The target is the PTS glucose/sucrose transporter subunit IIB of Proteus mirabilis.

Target sequence: MANKIEHLDTLASEIEKQAGGFSNIATLTHCMTRIRLILKDSSLFNTEALKQVDGVKGVVFNGEQHQVIVGMGTAAKVYSIMNKRMQKHR

Starting nanobody, numbered sequentially along the chain: QVQLVETGGGLVQAGGSLRLSCAASGNILYIPYIGWYRQAPGKQRELVAAIGSNGNTEYADSVQGRFTISRDNAKNAVYLQMNSLTPEDTAVYFCNAEVLTLRGGLEIEDYWGQGTQVTVSS

Predicted structure:
């Protein structure tokens, strides 16, 4: 459905924005439920903005890696969108 | 089925300005991401500027402050205002869009324009 794709795009775009843009992302990975980011400057990460995005179930930072919980089946699709765009920025 | 057409390229003296336009046509439902890339002779294609559906923008460091990307969703168009041009900006400029079409099986597909030449003389 078009609404599902628009939702995945919204998640991808908001995570990129609140991570400080693709230029600030050093490493992008995912697990079954989470988008995982290591940033060049972690102070640019806006946890509170991401918590307000529909479909973000949680945001965790362990001192090294930022994790955006988006749920099973969603994380891989959001990653695919973000990774494709990030490769264009190289 | 989707076509991207770039316009606005040409020859300009250093310090001058150009405005590039890219219009998308076809069975377009949604354009989540669109931008400009450039390739100079003997160099790899590089990002110039991109803009997402939520309005967030990304710029190459070399153009930050001089170039401005904008989009008009009603026209399925993106624009690149290029100010303070230098010979280093000489390249073929390509429009790239991520497009969702009704025929794409609800998947986002990439489309590229044919490119428009920008030449900045000293």
């Amino acid at each position: 459905m078009a609404n599902k794709i628009e939702h995945l795009d919204t998640l991808a775009s908001e995570i990129e924005k609140q991570a400080g843009g693709f230029s600030n992302i050093a490493t992008l990975t995912h697990c079954m439920t989470r988008i995982r980011l290591i940033l060049k400057d972690s102070s640019l990460f806006n946890t509170e903005a991401l918590k307000q995005v529909d479909g973000v179930k949680g945001v965790v930072f362990n001192g090294e890696q930022h994790q955006v919980i988006v749920g099973m089946g969603t994380a891989a699709k959001v990653y695919s969108i973000m990774n494709k765009r990030m490769q264009k920025h190289r | 089925q989707v076509q991207l057409v770039e316009t606005g390229g040409g020859l300009v003296q250093a310090g001058g300005s150009l405005r590039l336009s890219c219009a998308a046509s076809g069975n377009i439902l949604y354009i989540p991401y669109i931008g400009w890339y450039r390739q100079a002779p003997g160099k790899q294609r590089e990002l110039v500027a991109a803009i997402g559906s939520n309005g967030n923008t990304e710029y190459a460091d070399s153009v930050q402050g001089r170039f401005t990307i904008s989009r008009d969703n009603a026209k399925n168009a993106v624009y690149l205002q290029m100010n303070s041009l230098t010979p280093e900006d000489t390249a073929v400029y390509f429009c790239n869009a991520e497009v969702l079409t009704l025929r794409g099986g609800l998947e986002i597909e990439d489309y590229w324009g044919q490119g428009t030449q920008v030449t900045v003389s000293s």

All structures and binding effects here are computed, and none has been tested by experiment.

Round 1 makes the CDR1 mutation P32G, which is predicted to improve binding. Pro32 packs against the target's Asp9, whereas glycine only grazes it. The contacts do not explain the gain, though a more flexible loop may settle more easily. This design becomes the template, the running best on which later mutations are made.

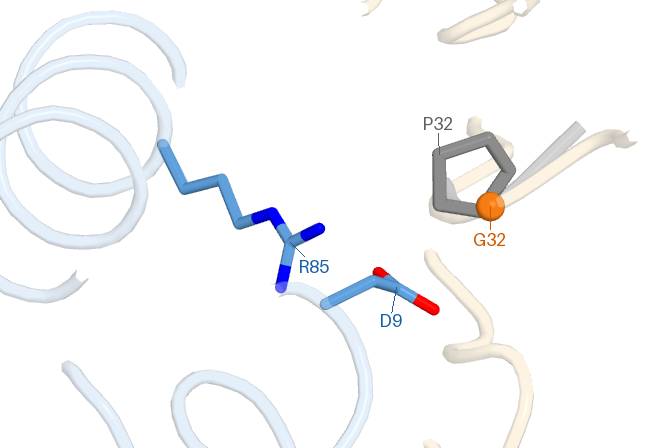
P32G beside target Asp9 and Arg85, with the old side chain gray, the new one orange and target residues blue. These views use one predicted model apiece and draw its polar contacts as dashes; the text goes by what most predictions agree on, which may be fewer bonds.

Round 2 combines G32N with E58Y in CDR2 and underperforms badly in silico, so both are dropped. The template's Glu58 hydrogen-bonds to the backbone of target Phe22 and lies against Glu16, Gly21 and His89. The variant has no reliable pose, leaving open whether that bond matters or position 32 lacks room.

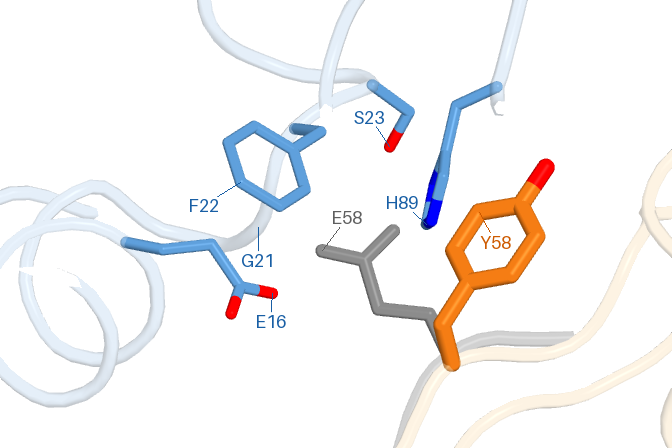
E58Y, overlaid on the template's pose, near target Glu16, Phe22 and His89.

Round 3 pairs S53N and N54R in CDR2, giving a better predicted binder and a new template. Ser53 hydrogen-bonds only to target Asp9, while asparagine also reaches Thr10 and Ser13. Arg54 replaces a hydrogen bond to target Glu14 with a salt bridge and lies along Thr10 and Ser13. Longer polar side chains seem to suit this helix face, though either mutation could be responsible.

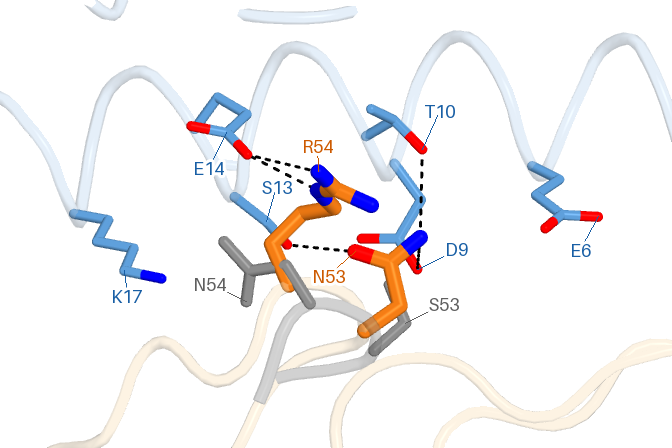
S53N and N54R with target Asp9, Thr10, Ser13 and Glu14.

In round 4, Y30G, Y33W and CDR3's I108L are predicted to impair binding severely and are discarded. Gly30 gives up tyrosine's packing on target Ile5, Glu6 and Asp9 and its hydrogen bond to Asp9. Trp33 reaches target Phe22 but loses the hydrogen bond to His89, and Leu108 meets Lys84. The pose shifts, breaking the bonds from binder Asn53 to Thr10 and Ser13.

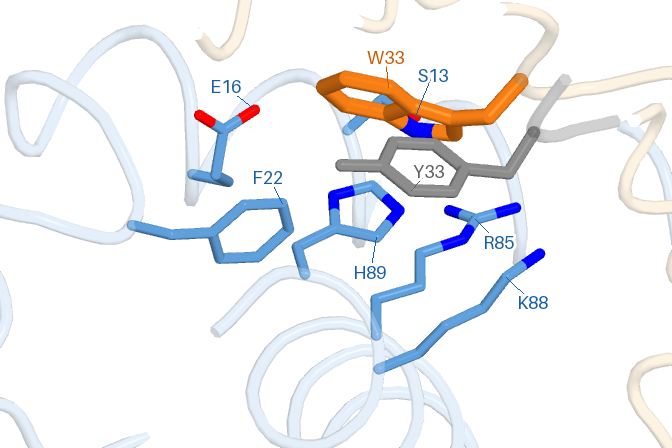
Y33W among target Phe22, Arg85, Lys88 and His89.

Round 5, with N56L in CDR2 and L100I in CDR3, yields a far poorer predicted binder, and the template stays. Leucine cannot make Asn56's hydrogen bonds to target Ser13 and Glu16, and Ile100 keeps target Ile5 but loses Ala2. The binder again shifts and gives up Asn53's bonds to Thr10 and Ser13, so lost polar anchoring is a plausible cause.

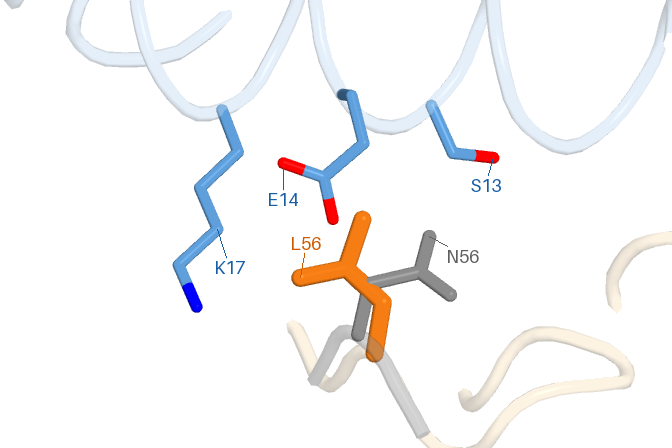
N56L near target Ser13, Glu14 and Lys17, with the template overlaid on the new pose.

Round 6 introduces I28T, Y33E and R54I, which together are predicted to boost binding and form the next template. Glu33 preserves tyrosine's contacts with target Arg85 and His89 and adds a salt bridge to Lys88, a natural match for this basic patch. Ile54 rests on target Ser13 and Glu14, so arginine's salt bridge appears dispensable. Position 28 makes no lasting contact with either side chain. Glu33 is the likeliest contributor, but its effect is not isolated.

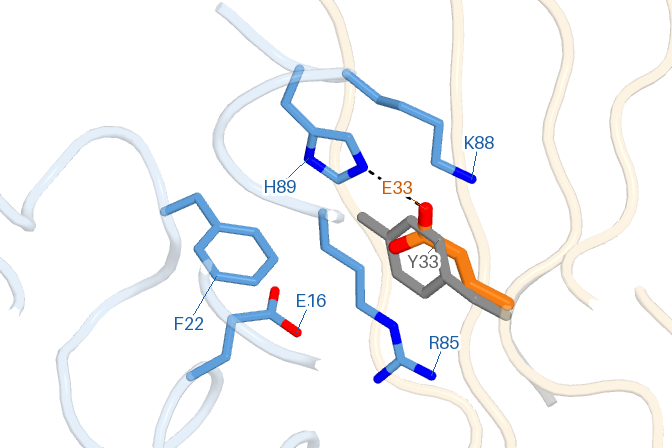
Y33E facing target Arg85, Lys88 and His89.

Round 7 tries Y30D, E33D and I108L, and the set is rejected after greatly underperforming in silico. No dependable pose emerges. Asp30 would bring negative charge toward target Glu6 and Asp9, Asp33 may be too short to reach Lys88, and Leu108 reshapes a side chain that now sits on Ser80, Ile81 and Lys84.

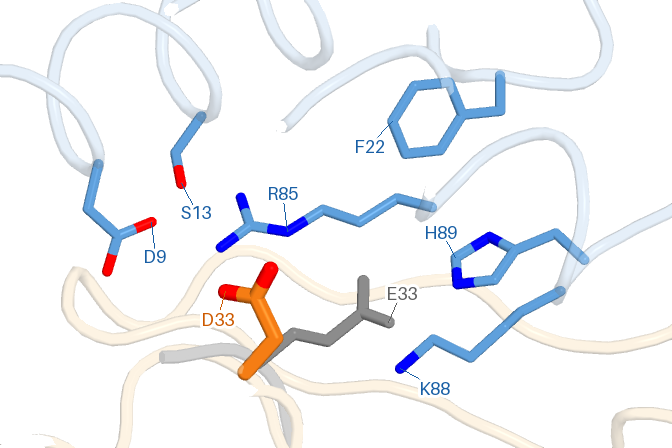
E33D, overlaid on the template's pose, near target Arg85, Lys88 and His89.

Round 8's Y30K, E98Q and E109W are predicted to diminish binding sharply, and none is kept. Lysine might seem suited to target Glu6 and Asp9, but it removes the ring that packs there. In CDR3, Gln98 cannot retain the salt bridge to target Arg85, and Trp109 adds bulk where glutamate only brushes Lys84. Without a credible pose, these explanations are tentative.

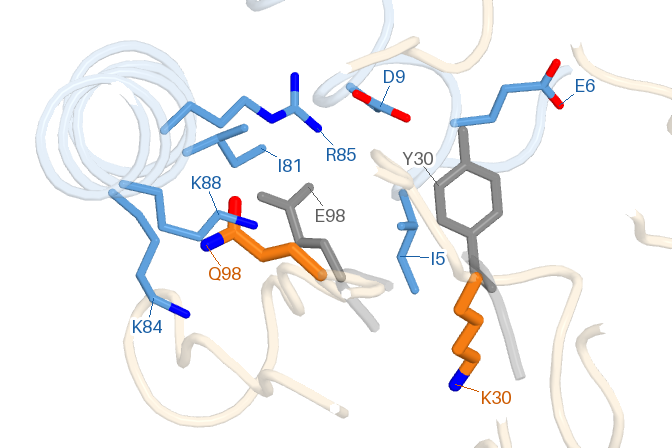
Y30K and E98Q, overlaid on the template's pose, with target Ile5, Glu6, Asp9 and Arg85.

Round 9 tests E58Y alone and leaves predicted binding essentially unchanged, so Glu58 stays. Tyrosine keeps contact with target His89 and loses the bond to Phe22, but also removes a negative charge near Glu16. These effects may cancel. The result points toward G32N as the problem in round 2, although the template has since changed.

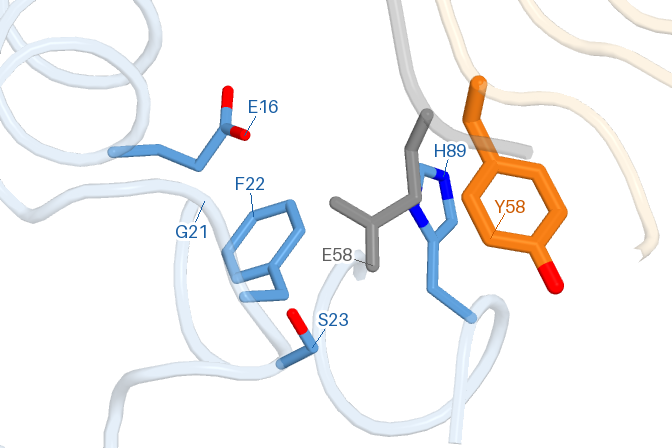
E58Y beside target Glu16, Phe22 and His89.

Round 10 makes Y30G and E33P, producing a much poorer predicted binder that is set aside. No convincing pose is found. These side chains can supply neither Tyr30's packing on the target's first helix nor Glu33's bonds to Lys88 and His89, and proline may also distort CDR1.

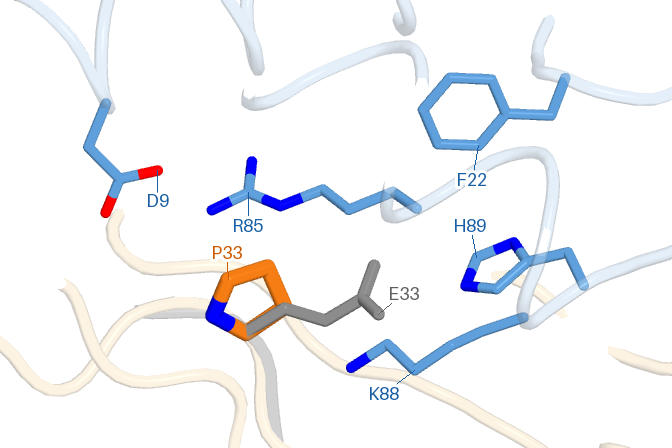
E33P, overlaid on the template's pose, near target Arg85, Lys88 and His89.

In round 11, Y30P, E33R and L100I underperform in silico and are not carried forward. Pro30 has no stable target contact. Arg33 places positive charge beside target Arg85 and Lys88, and the binder's framework residues Tyr37 and Leu47 lose touch with Lys88 and His89. Ile100 adds packing on target Ile81, evidently too little to compensate.

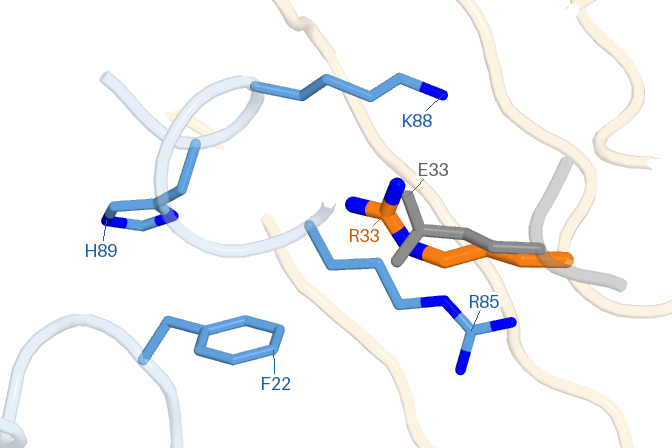
E33R near target Arg85, Lys88 and His89.

Round 12 brings together Y30E, N53L and D110G, which are predicted to impair binding heavily, leaving the template in place. The pose is unresolved. The mutations remove Tyr30's ring, Asn53's hydrogen bonds to target Thr10 and Ser13, and the salt bridges from CDR3's Asp110 to Lys84 and Lys88. Any of these losses could matter.

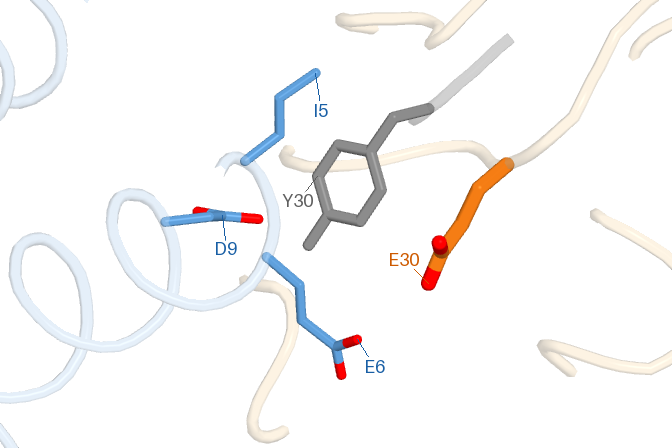
Y30E, overlaid on the template's pose, with target Ile5, Glu6 and Asp9.

Round 13 places L102R and G104L in CDR3, performs about the same in silico, and is not adopted. Leu102 lies on target Lys4, Ile5 and Lys77. Arginine keeps only the packing on Ile5 and brings a like charge near Lys77, while Leu104, like glycine, stays clear of the target. The loop tip appears tolerant.

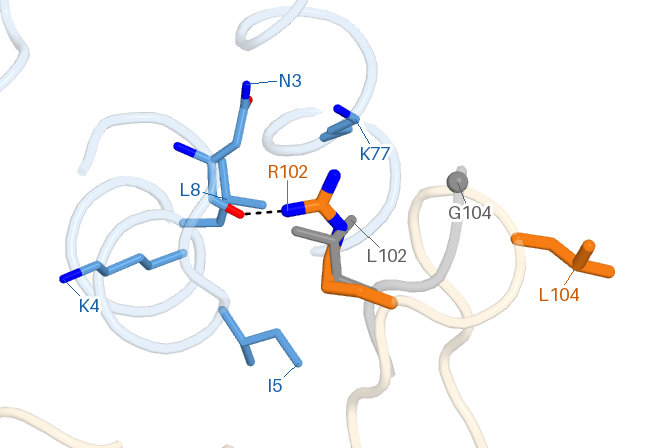
L102R and G104L with target Lys4, Ile5 and Lys77.

With A50T, I108W and D110Q, round 14 is predicted to diminish binding greatly and is abandoned. No trustworthy pose results. Tryptophan may be too large for Ile108's place on target Ser80, Ile81 and Lys84, and glutamine lacks the charge that pairs Asp110 with Lys84 and Lys88. Ala50, in CDR2, only skims target His89, so threonine's role is unclear.

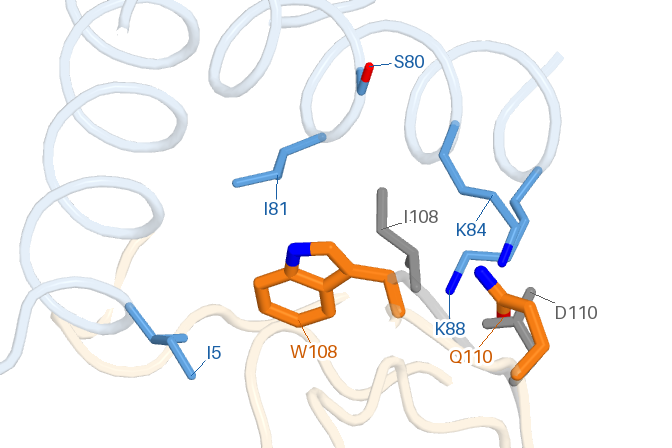
I108W and D110Q, overlaid on the template's pose, near target Ser80, Ile81, Lys84 and Lys88.

Round 15 applies G32H, N53V and T57Y, and this far poorer predicted binder is also dropped. It has no well-defined pose. Histidine may crowd the space by target Asp9 and Arg85, and valine cannot reproduce Asn53's hydrogen bonds. The template's Thr57 makes no persistent target contact.

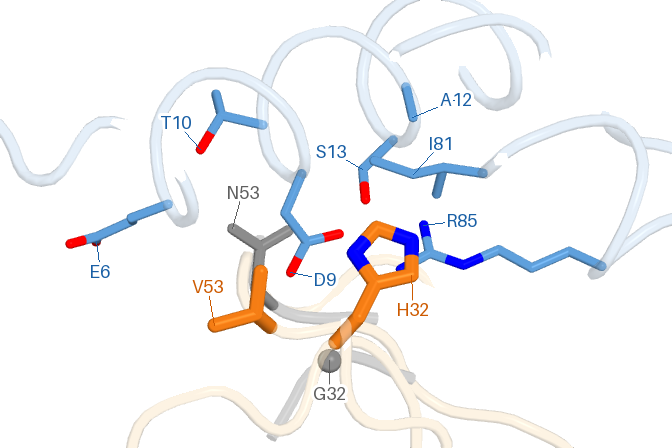
G32H and N53V, overlaid on the template's pose, with target Asp9, Thr10, Ser13 and Arg85.

Round 16's single mutation, E109P, underperforms drastically in silico and is rejected. Glu109's faint contact with target Lys84 does not explain why the variant finds no reliable pose. Proline probably disrupts the backbone that positions the binder's Ile108 and Asp110.

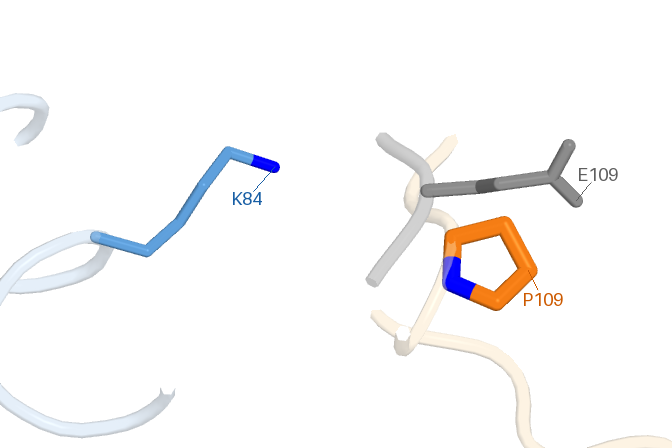
E109P, overlaid on the template's pose, beside target Lys84.

Round 17 couples E33R with A50F and is predicted to impair binding, so the template holds. Arg33 loses glutamate's bonds to target Lys88 and His89 and faces positive charges, while Phe50 scarcely reaches Lys88. Binder Leu47 comes away from His89. The resemblance to round 11 suggests that charge reversal at position 33 is costly.

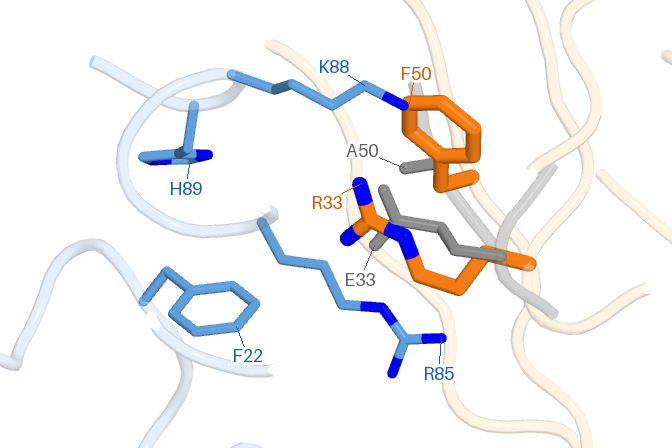
E33R and A50F near target Arg85, Lys88 and His89.

Round 18 makes Y30R, L106Y and I108V, giving a much poorer predicted binder that is not retained. Arg30 touches only target Ile5, with no salt bridge to Glu6 or Asp9. Tyr106 trades packing on target Ile81 for Ser80, and the backbones of Tyr106 and Val108 hydrogen-bond to Ser80 and Lys84, respectively. Those gains apparently cannot offset the losses, which include binder Glu33's salt bridge to Lys88.

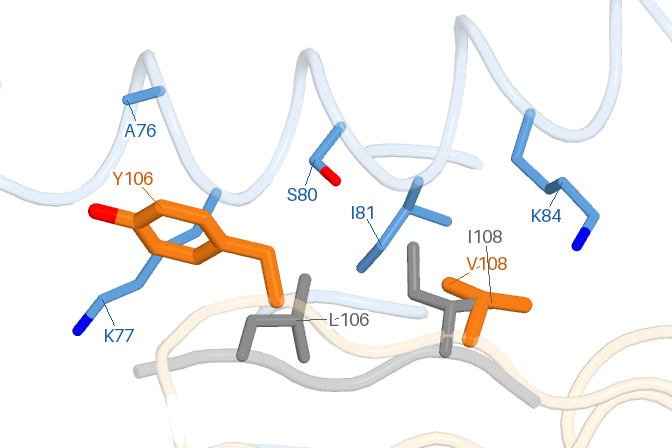
L106Y and I108V with target Lys77, Ser80, Ile81 and Lys84.

The best design is the round 6 template, a far better predicted binder than the starting nanobody, with a confidently modelled interface. It carries I28T, P32G, Y33E, S53N and N54I.

Final sequence: QVQLVETGGGLVQAGGSLRLSCAASGNTLYIGEIGWYRQAPGKQRELVAAIGNIGNTEYADSVQGRFTISRDNAKNAVYLQMNSLTPEDTAVYFCNAEVLTLRGGLEIEDYWGQGTQVTVSS

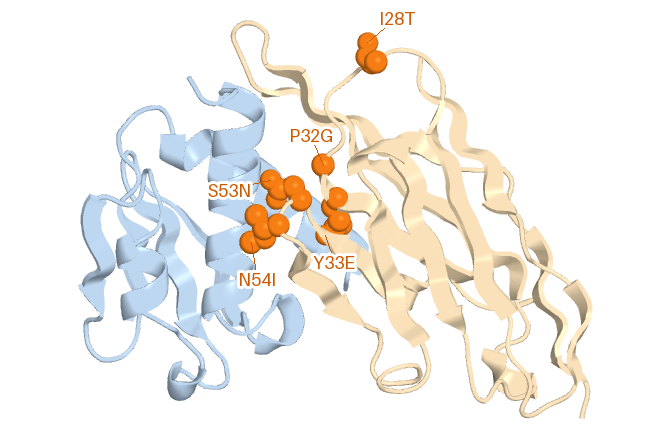
The final complex, with the target pale blue, the binder pale orange and side chains that differ from the start as orange spheres.

The predictions favor acidic binder residues against the target's basic helix: Glu33 at Lys88, Glu98 at Arg85, and Asp110 at Lys84 and Lys88. On the target's first helix they favor Tyr30 across Ile5, Glu6 and Asp9, with Asn53 and Asn56 hydrogen-bonding to Thr10, Ser13 and Glu16. Every design that replaces Tyr30 fares worse, though each also carries other mutations. Position 32 does best as glycine, and the aliphatic Leu100, Leu106 and Ile108 cover target Ile5 and Ile81. Positions 54, 58, 102 and 104 look more permissive. The models argue against positive charge at 33, larger residues at 32, nonpolar replacements for Asn53 or Asn56, and proline at 109. Of these, only the proline is tested alone.